# Side Chains on a Pyrin Domain: One Minibinder, Mutation by Mutation

The target is a pyrin domain-containing protein from Carangaria, a group of fishes; the sequence may be one domain of it.

Target: MQVSHLLLETLEELVDDDFRTFKWYLATDVLDGCRPIPKSRLDKASRTETVTKMIASYCHEPAVKVTVEILKSMNFNDDAEKLKNRYAENT

Starting minibinder, the first baseline: LREFVRRFRRRLERAPSRDLHRIFRREVDRLEERYGEDLEIFALLVELLAERVEEVMRERRRQQ

Backbone model:
């Protein structure tokens, strides 16, 4: 399964309020060595556009790691572990 | 398109692993200037380049 699909499915499981919170984290607090995506680029971005912007900014592996860490920060630990395991199966 | 992707892959193969992300980001910036308004094409190109980065990284892990 493509990494973009995997990320999109993960974001599609978030209700709109949680997706908005996810984008807030993406604009403010990401992994060391990964630059936040400016809020102005995310404000009106759909889930699909957000996935493309994450991969464009970070490439596949860091985009997955950033997503896992944001989900943990939001206390969606089951979703974070699910994504981590699904990505590991792609290797 | 194939020749573009092959040239990009060769650049990755010549670079140390710590530079692969930077090379990718630089090339994506160029693509965004040309195709940023065509989200389908841009997304496709981003995926093609990201796949090459992952292939090179996987190959280097296997050789270690």

Every structure and binding effect described here is a model prediction, not a measurement, and experiments could show something different.

## Helices 2 and 3 across Ser57, Ile55 and His60

The first mutant is Arg25Lys/Ala50Lys. Its predicted binding is greatly reduced, so the baseline stays as it was. Arg25, on the binder's helix 2, lies against the target's Ser57, while Ala50, on helix 3, sits against the target's His60. The model finds no reliable placement for the mutant, so its new contacts can't be read. One possible reason is that a long, charged lysine suits the small, nonpolar spot at position 50 poorly, but the two mutations are not separated here.

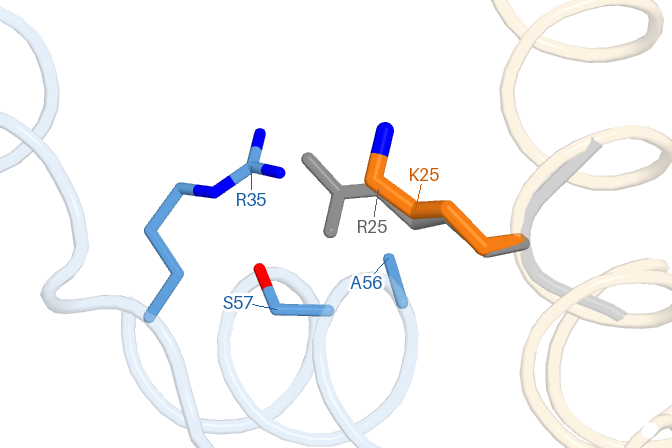
Arg25Lys laid onto the earlier design's pose, near the target's Arg35, Ala56 and Ser57, with the old side chain gray, the new one orange and the target's residues blue. These views use one predicted model apiece and draw its polar contacts as dashes; the text counts only contacts that most of the models share.

Next comes Phe24Trp/Ala43Gln, which is far inferior to the baseline by the score and is not kept. In the baseline, Phe24 on helix 2 nestles against the target's Ile55, Ala56 and Cys59, and Ala43 on helix 3 touches the target's Thr52. In the mutant, Trp24 keeps all three neighbors and adds hydrogen bonds to the backbone of Ile55 and Ala56. Gln43 stays against Thr52 and hydrogen-bonds to it. On paper the interface gains contacts, so the contacts do not explain the drop. Nor can the pair show which mutation is responsible.

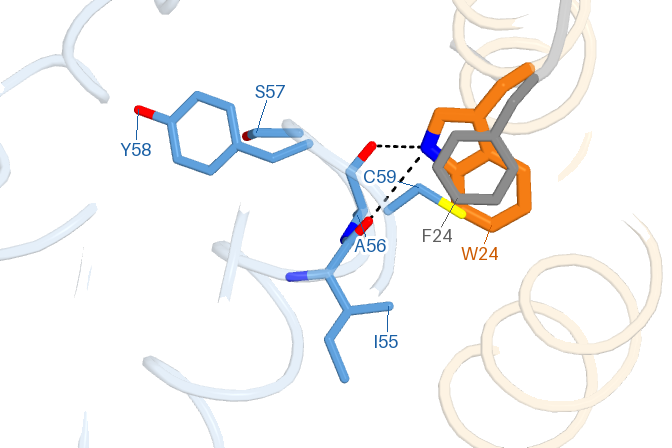
Phe24Trp beside the target's Ile55, Ala56, Ser57, Tyr58 and Cys59.

The Arg25Asn/Glu47Asp mutant is predicted to be very harmful, and the baseline is unchanged. Arg25 again gives up its place against the target's Ser57. Glu47, on helix 3, starts with hydrogen bonds to the target's Ser4 and His60. The model does not settle on a trustworthy pose for the mutant, so the fate of these contacts is unknown. Both new side chains are shorter than the old ones, which may leave them less able to reach their partners.

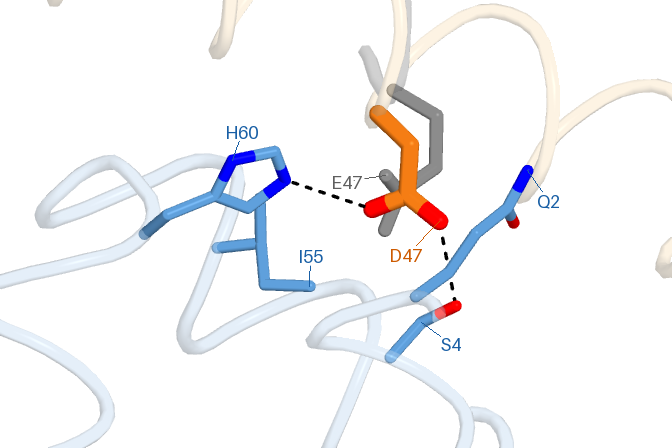
Glu47Asp near the target's Gln2, Ser4, Ile55 and His60.

Phe24Tyr is a single mutation, and it is superior to the baseline by the score. It is carried forward, so the baseline now has Tyr24. The side chain still rests on the target's Ala56 and Cys59, and it now hydrogen-bonds to the backbone of Ile55, where Phe24 had only nonpolar contact. The likely reason is that tyrosine keeps the aromatic ring and adds a hydroxyl that can satisfy a polar backbone group.

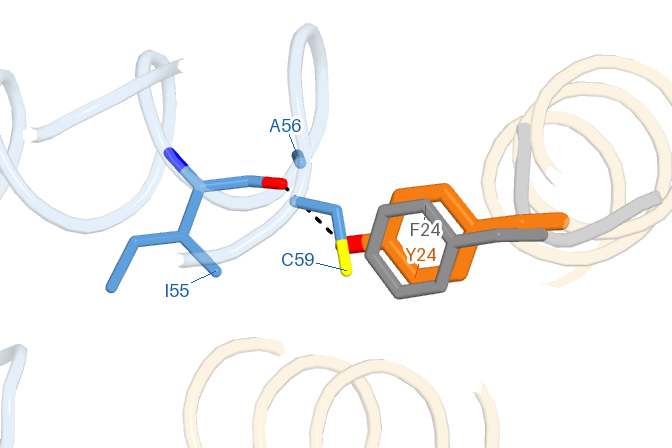
Phe24Tyr with the target's Ile55, Ala56 and Cys59.

## Helix 3 facing His60 and Tyr87

The Glu47Asp/Glu54Arg mutant has much poorer predicted binding than the baseline and is dropped. In the current baseline, Glu47 hydrogen-bonds to the target's His60, and Glu54, also on helix 3, hydrogen-bonds to the target's His60 and Tyr87. Asp47 keeps its bond to His60. Arg54 loses both of its partners and instead hydrogen-bonds to the backbone of the target's Asn90. The contacts therefore point to position 54 as the larger change, perhaps because a positive side chain replaces a negative one there, but the pair leaves this unproven.

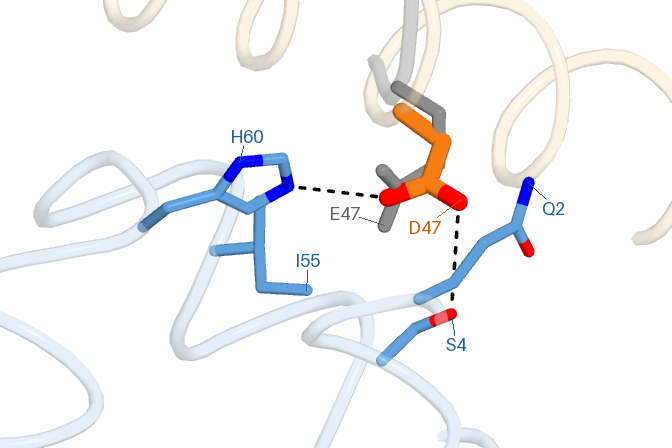
Glu47Asp, from the double mutant, near the target's Gln2, Ser4, Ile55 and His60.

Glu47Val/Glu54Leu changes the same two positions to nonpolar residues. It is far inferior by the score, and the baseline holds. The model gives no dependable pose, so there are no new contacts to compare. What can be said is that neither valine nor leucine has a side chain able to hydrogen-bond, so the bonds that the two glutamates make to the target's His60 and Tyr87 cannot be replaced in kind. That is a plausible reason for the loss, shared between two mutations.

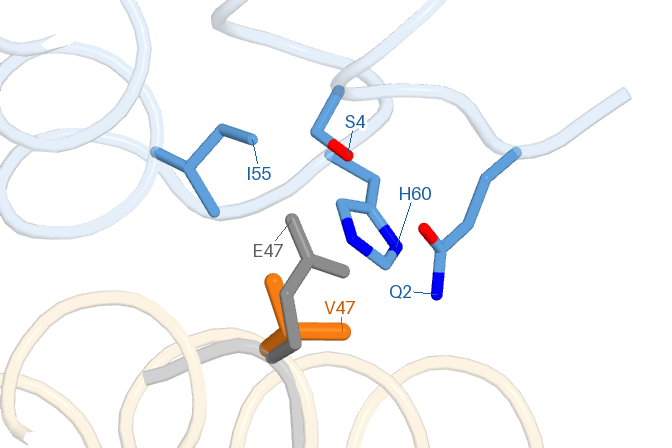
Glu47Val laid onto the earlier design's pose, with the target's Gln2, Ser4, Ile55 and His60.

## Position 25 and the Ser57 surface

Arg25Tyr is predicted to be strongly harmful on its own, and it is not adopted. The baseline's Arg25 touches the target's Ser57 but also sits near the target's Arg35, a residue of the same charge. Tyr25 removes that like-charge pair, keeps Ser57 and adds contact with the target's Tyr58. Each of these changes looks favorable, yet the prediction goes firmly the other way. The listed contacts offer no explanation.

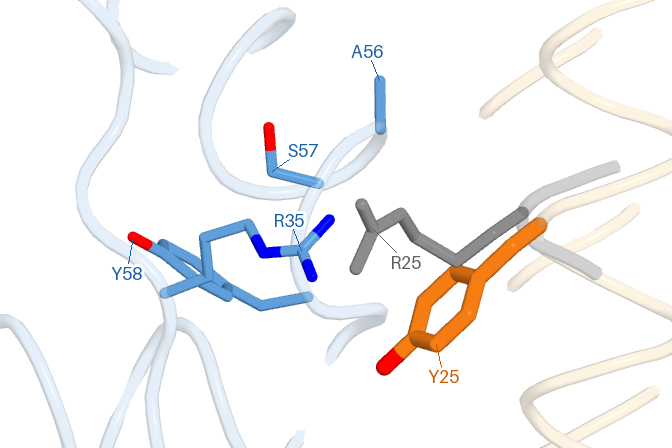
Arg25Tyr with the target's Arg35, Ala56, Ser57 and Tyr58.

## Helix 3 along His60 and Glu49

With Glu54Asn, predicted binding is essentially unchanged, so the baseline keeps Glu54. Asn54 still hydrogen-bonds to the target's His60 and also lies against it, but it loses the bond to the target's Tyr87. The result suggests that a neutral polar side chain can stand in for glutamate here, and that the bond to Tyr87 counts for little in the prediction.

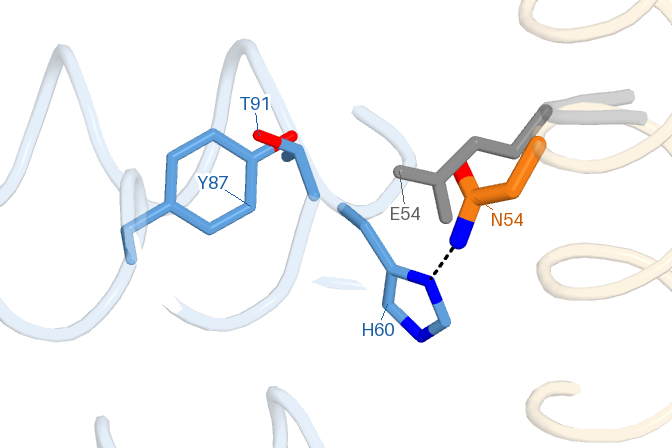
Glu54Asn near the target's His60, Tyr87 and Thr91.

Ala50Asp makes predicted binding much weaker, and the baseline remains in place. Ala50 is a small residue resting on the target's His60. Once aspartate replaces it, the model no longer offers a pose worth reading. A reasonable inference is that this close, nonpolar contact has little room for a larger, charged side chain.

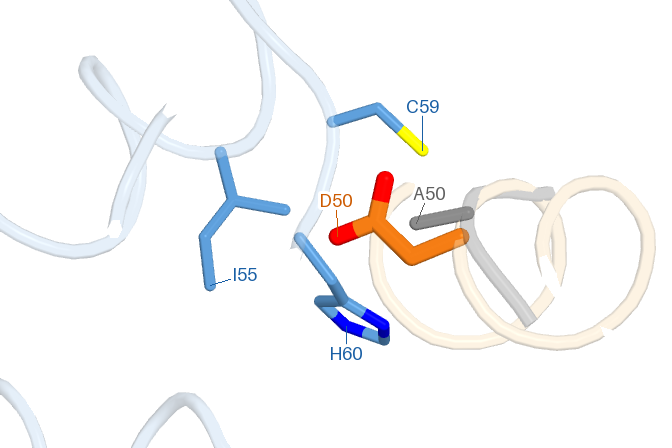
Ala50Asp laid onto the earlier design's pose, with the target's Ile55, Cys59 and His60.

Glu51Met is predicted to be harmless: it scores about level with the baseline and is not carried forward. Glu51, on helix 3, makes only slight contact with the target's Gln2 and His60, and Met51 makes only slight contact with His60. Elsewhere, the binder's Arg61 now forms a salt bridge with the target's Glu61. A side chain at the fringe of the interface has little to lose, which may be why swapping charge for a nonpolar chain matters so little.

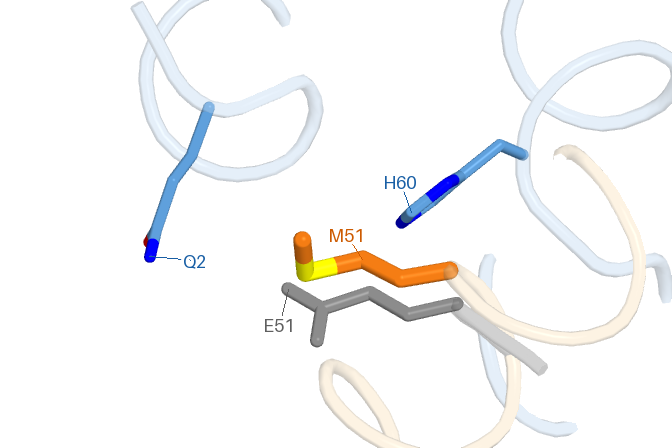
Glu51Met beside the target's Gln2 and His60.

The mutant Leu39Asp/Glu47Arg falls far below the baseline by the score, and neither mutation is kept. Leu39, at the other end of the contact made by helix 3, normally sits against the target's Glu49. Asp39 has no lasting contact with the target, and Arg47 trades its hydrogen bond to the target's His60 for contact with Ser4. The binder's Glu37 and Asp38 gain salt bridges, Glu37 to the target's Arg41 and Lys53 and Asp38 to Lys53. Meanwhile Tyr24 loses Ala56, and Phe42 loses Thr52. Placing an acid near the target's acidic Glu49 probably hurts, but Glu47Arg may contribute just as much.

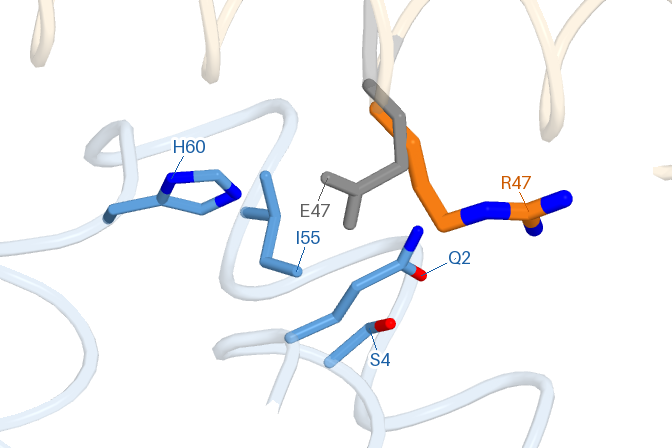
Glu47Arg, from the double mutant, near the target's Gln2, Ser4, Ile55 and His60.

Leu39Ile leaves predicted binding unchanged, and the baseline retains leucine. Ile39 has only light contact with the target's Glu49 and Thr52, in place of leucine's firmer contact with Glu49. The two residues are the same size and equally nonpolar, which fits the flat result.

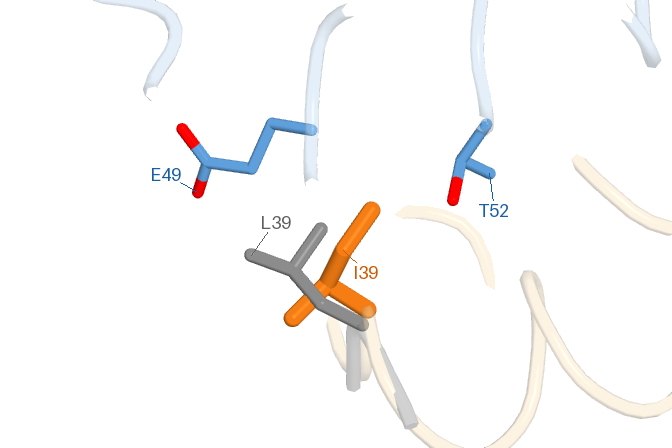
Leu39Ile with the target's Glu49 and Thr52.

## Position 25, the loop before helix 3, and His60

Arg25Trp is much inferior to the baseline by the score and is discarded. As before, the arginine it replaces touches the target's Ser57 and lies close to the like-charged Arg35. The model cannot place the tryptophan mutant with confidence, so there are no contacts to account for the loss. Removing the like charge does not, at any rate, rescue the design.

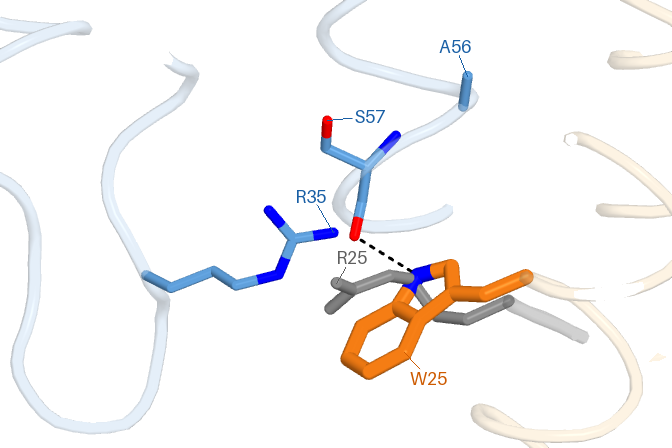
Arg25Trp near the target's Arg35, Ala56 and Ser57.

In the Asp38Tyr/Glu47Asn mutant, predicted binding is improved, and both mutations enter the baseline alongside Tyr24. Residue 38 lies in a loop and has no steady contact with the target either before or after the change. Asn47 keeps the hydrogen bond to the target's His60, and the binder's Glu51 now rests on His60 too. Asparagine is polar but uncharged, so it can hold the bond without glutamate's charge. Whether the gain comes from position 47, position 38 or both cannot be told from this pair.

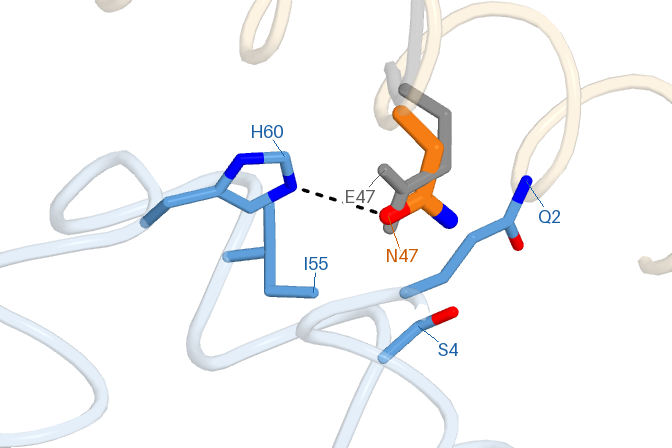
Glu47Asn, from the double mutant, with the target's Gln2, Ser4, Ile55 and His60.

## Helix 3 at Cys59 and His60

Val53Gln is predicted to be very harmful, and the baseline does not move. Val53, on helix 3, packs against the target's Cys59. With glutamine there, the model reaches no firm pose. The likely problem is a polar side chain taking over a spot where a nonpolar one fits against the target.

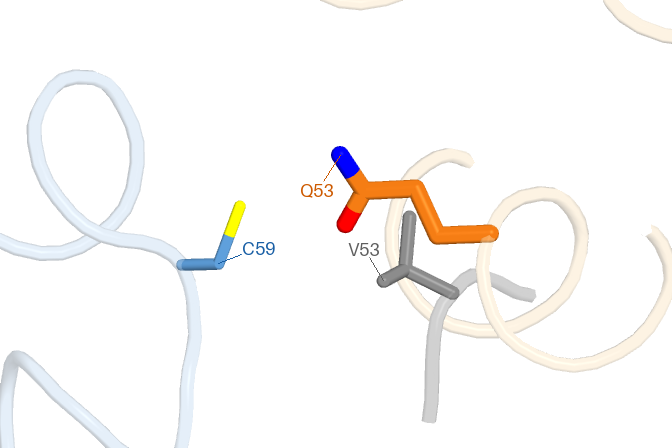
Val53Gln beside the target's Cys59.

Asn47Leu tests position 47 alone, and predicted binding drops sharply. Asparagine stays in the baseline. The hydrogen bond from Asn47 to the target's His60 disappears, and Leu47 only grazes Ser4 and His60. Leucine cannot form that bond through its side chain, which is the simplest reading of the loss.

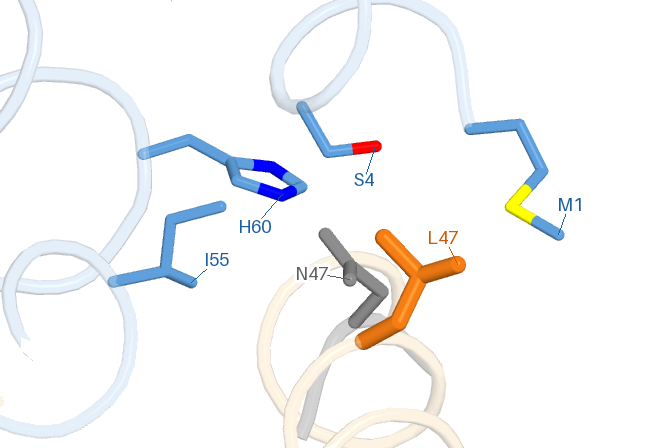
Asn47Leu near the target's Met1, Ser4, Ile55 and His60.

## Helix 2 at Arg41 and Ala56

The Glu32Leu mutant is inferior to the baseline by the score, a plain loss though not among the severe ones, and Glu32 is retained. Glu32, on helix 2, forms a salt bridge with the target's Arg41. Leu32 has no stable partner on the target, and the binder's Glu54 also loses its hydrogen bond to the target's His60. Losing a pair of opposite charges is a sensible explanation.

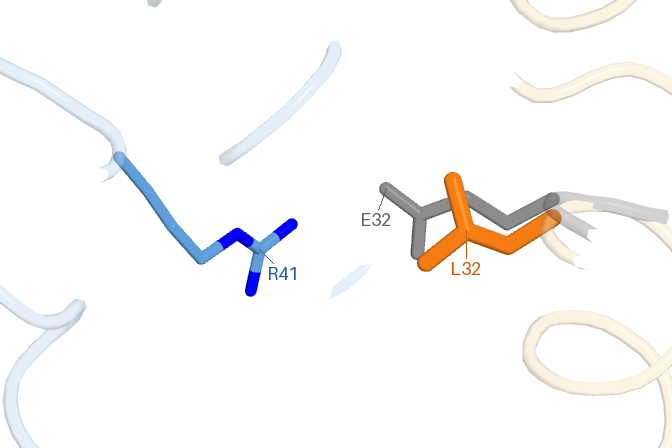
Glu32Leu with the target's Arg41.

Val28Ile is predicted to be neutral, so the baseline keeps valine. Both residues rest on the target's Ala56, and in the mutant the binder's Val46 also touches the target's Thr52. One nonpolar side chain replaces another only slightly smaller, so a small effect is unsurprising.

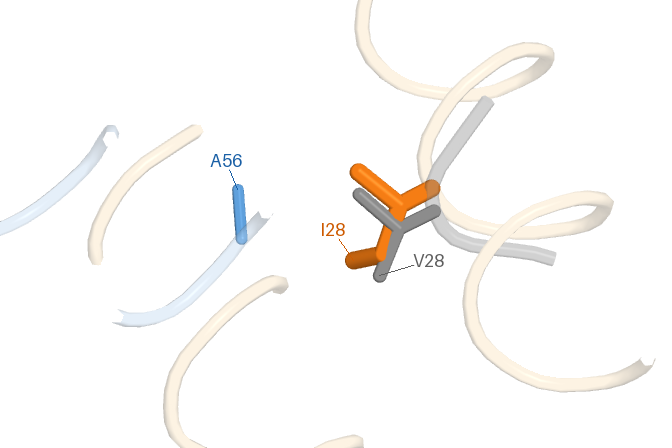
Val28Ile beside the target's Ala56.

## The end of helix 3 near His60

Glu54Asp is superior to the baseline by the score and is carried forward. Asp54 keeps both its hydrogen bond to the target's His60 and its contact with that ring, while the bond to the target's Tyr87 is lost. The binder's His21 gains contact with the target's Pro62, and Glu51 no longer rests on His60. Aspartate preserves the negative charge on a shorter side chain, which may suit His60 at close range, though the shifts elsewhere could also play a part.

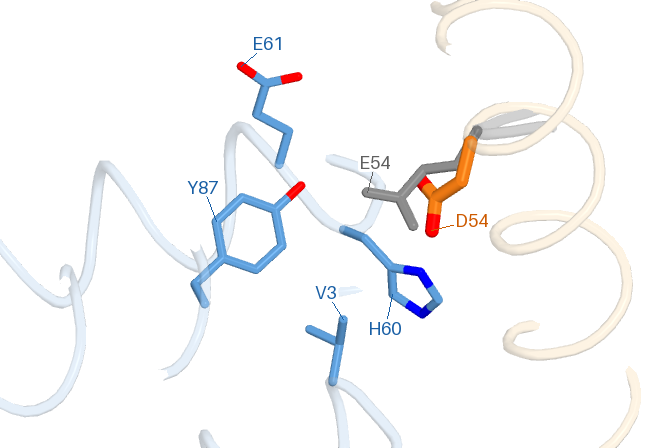
Glu54Asp near the target's Val3, His60, Glu61 and Tyr87.

The overall best design carries Phe24Tyr, Asp38Tyr, Glu47Asn and Glu54Asp, and it is far superior to the starting design by the score.

Final design: LREFVRRFRRRLERAPSRDLHRIYRREVDRLEERYGEYLEIFALLVNLLAERVDEVMRERRRQQ

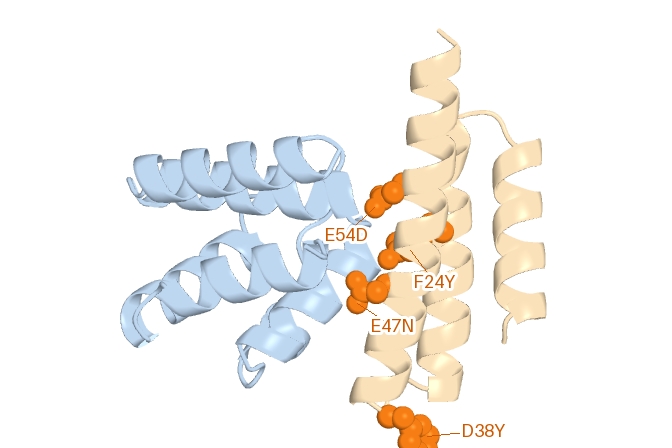
The whole final complex, with the target in pale blue, the binder in pale orange and the side chains that differ from the start as orange spheres.

## What this target wants from a binder

The predictions favor a two-helix surface with a nonpolar center and polar contacts around it. On the binder's helix 2, position 24 does best with an aromatic ring that also carries a hydroxyl, set against the target's Ile55, Ala56 and Cys59. Position 28 needs a modest nonpolar side chain for Ala56, and valine and isoleucine serve equally well. Position 32 favors an acid to pair with the target's Arg41.

On helix 3, position 39 accepts leucine or isoleucine near the target's Glu49; an acid there is suspect, though it was tried only alongside another mutation. Position 53 favors valine against Cys59 over polar glutamine. Position 50 favors small alanine against His60, since aspartate alone fails and lysine fails as part of a pair.

His60 is the main polar partner. Position 47 favors a side chain that hydrogen-bonds to it: asparagine clearly beats leucine, while its advantage over glutamate is entangled with Asp38Tyr. Position 54 also favors a short polar side chain, with aspartate ahead of glutamate and asparagine about level with glutamate.

Arginine at position 25 is best left alone. Tyrosine and tryptophan each fail there singly, and lysine and asparagine fail in pairs, for reasons the contacts do not reveal. That is a useful caution: added contacts do not guarantee better predicted binding. The things to avoid are charge or extra bulk at position 50, polar groups at position 53, and nonpolar replacements where a side chain bonds to His60 or Arg41.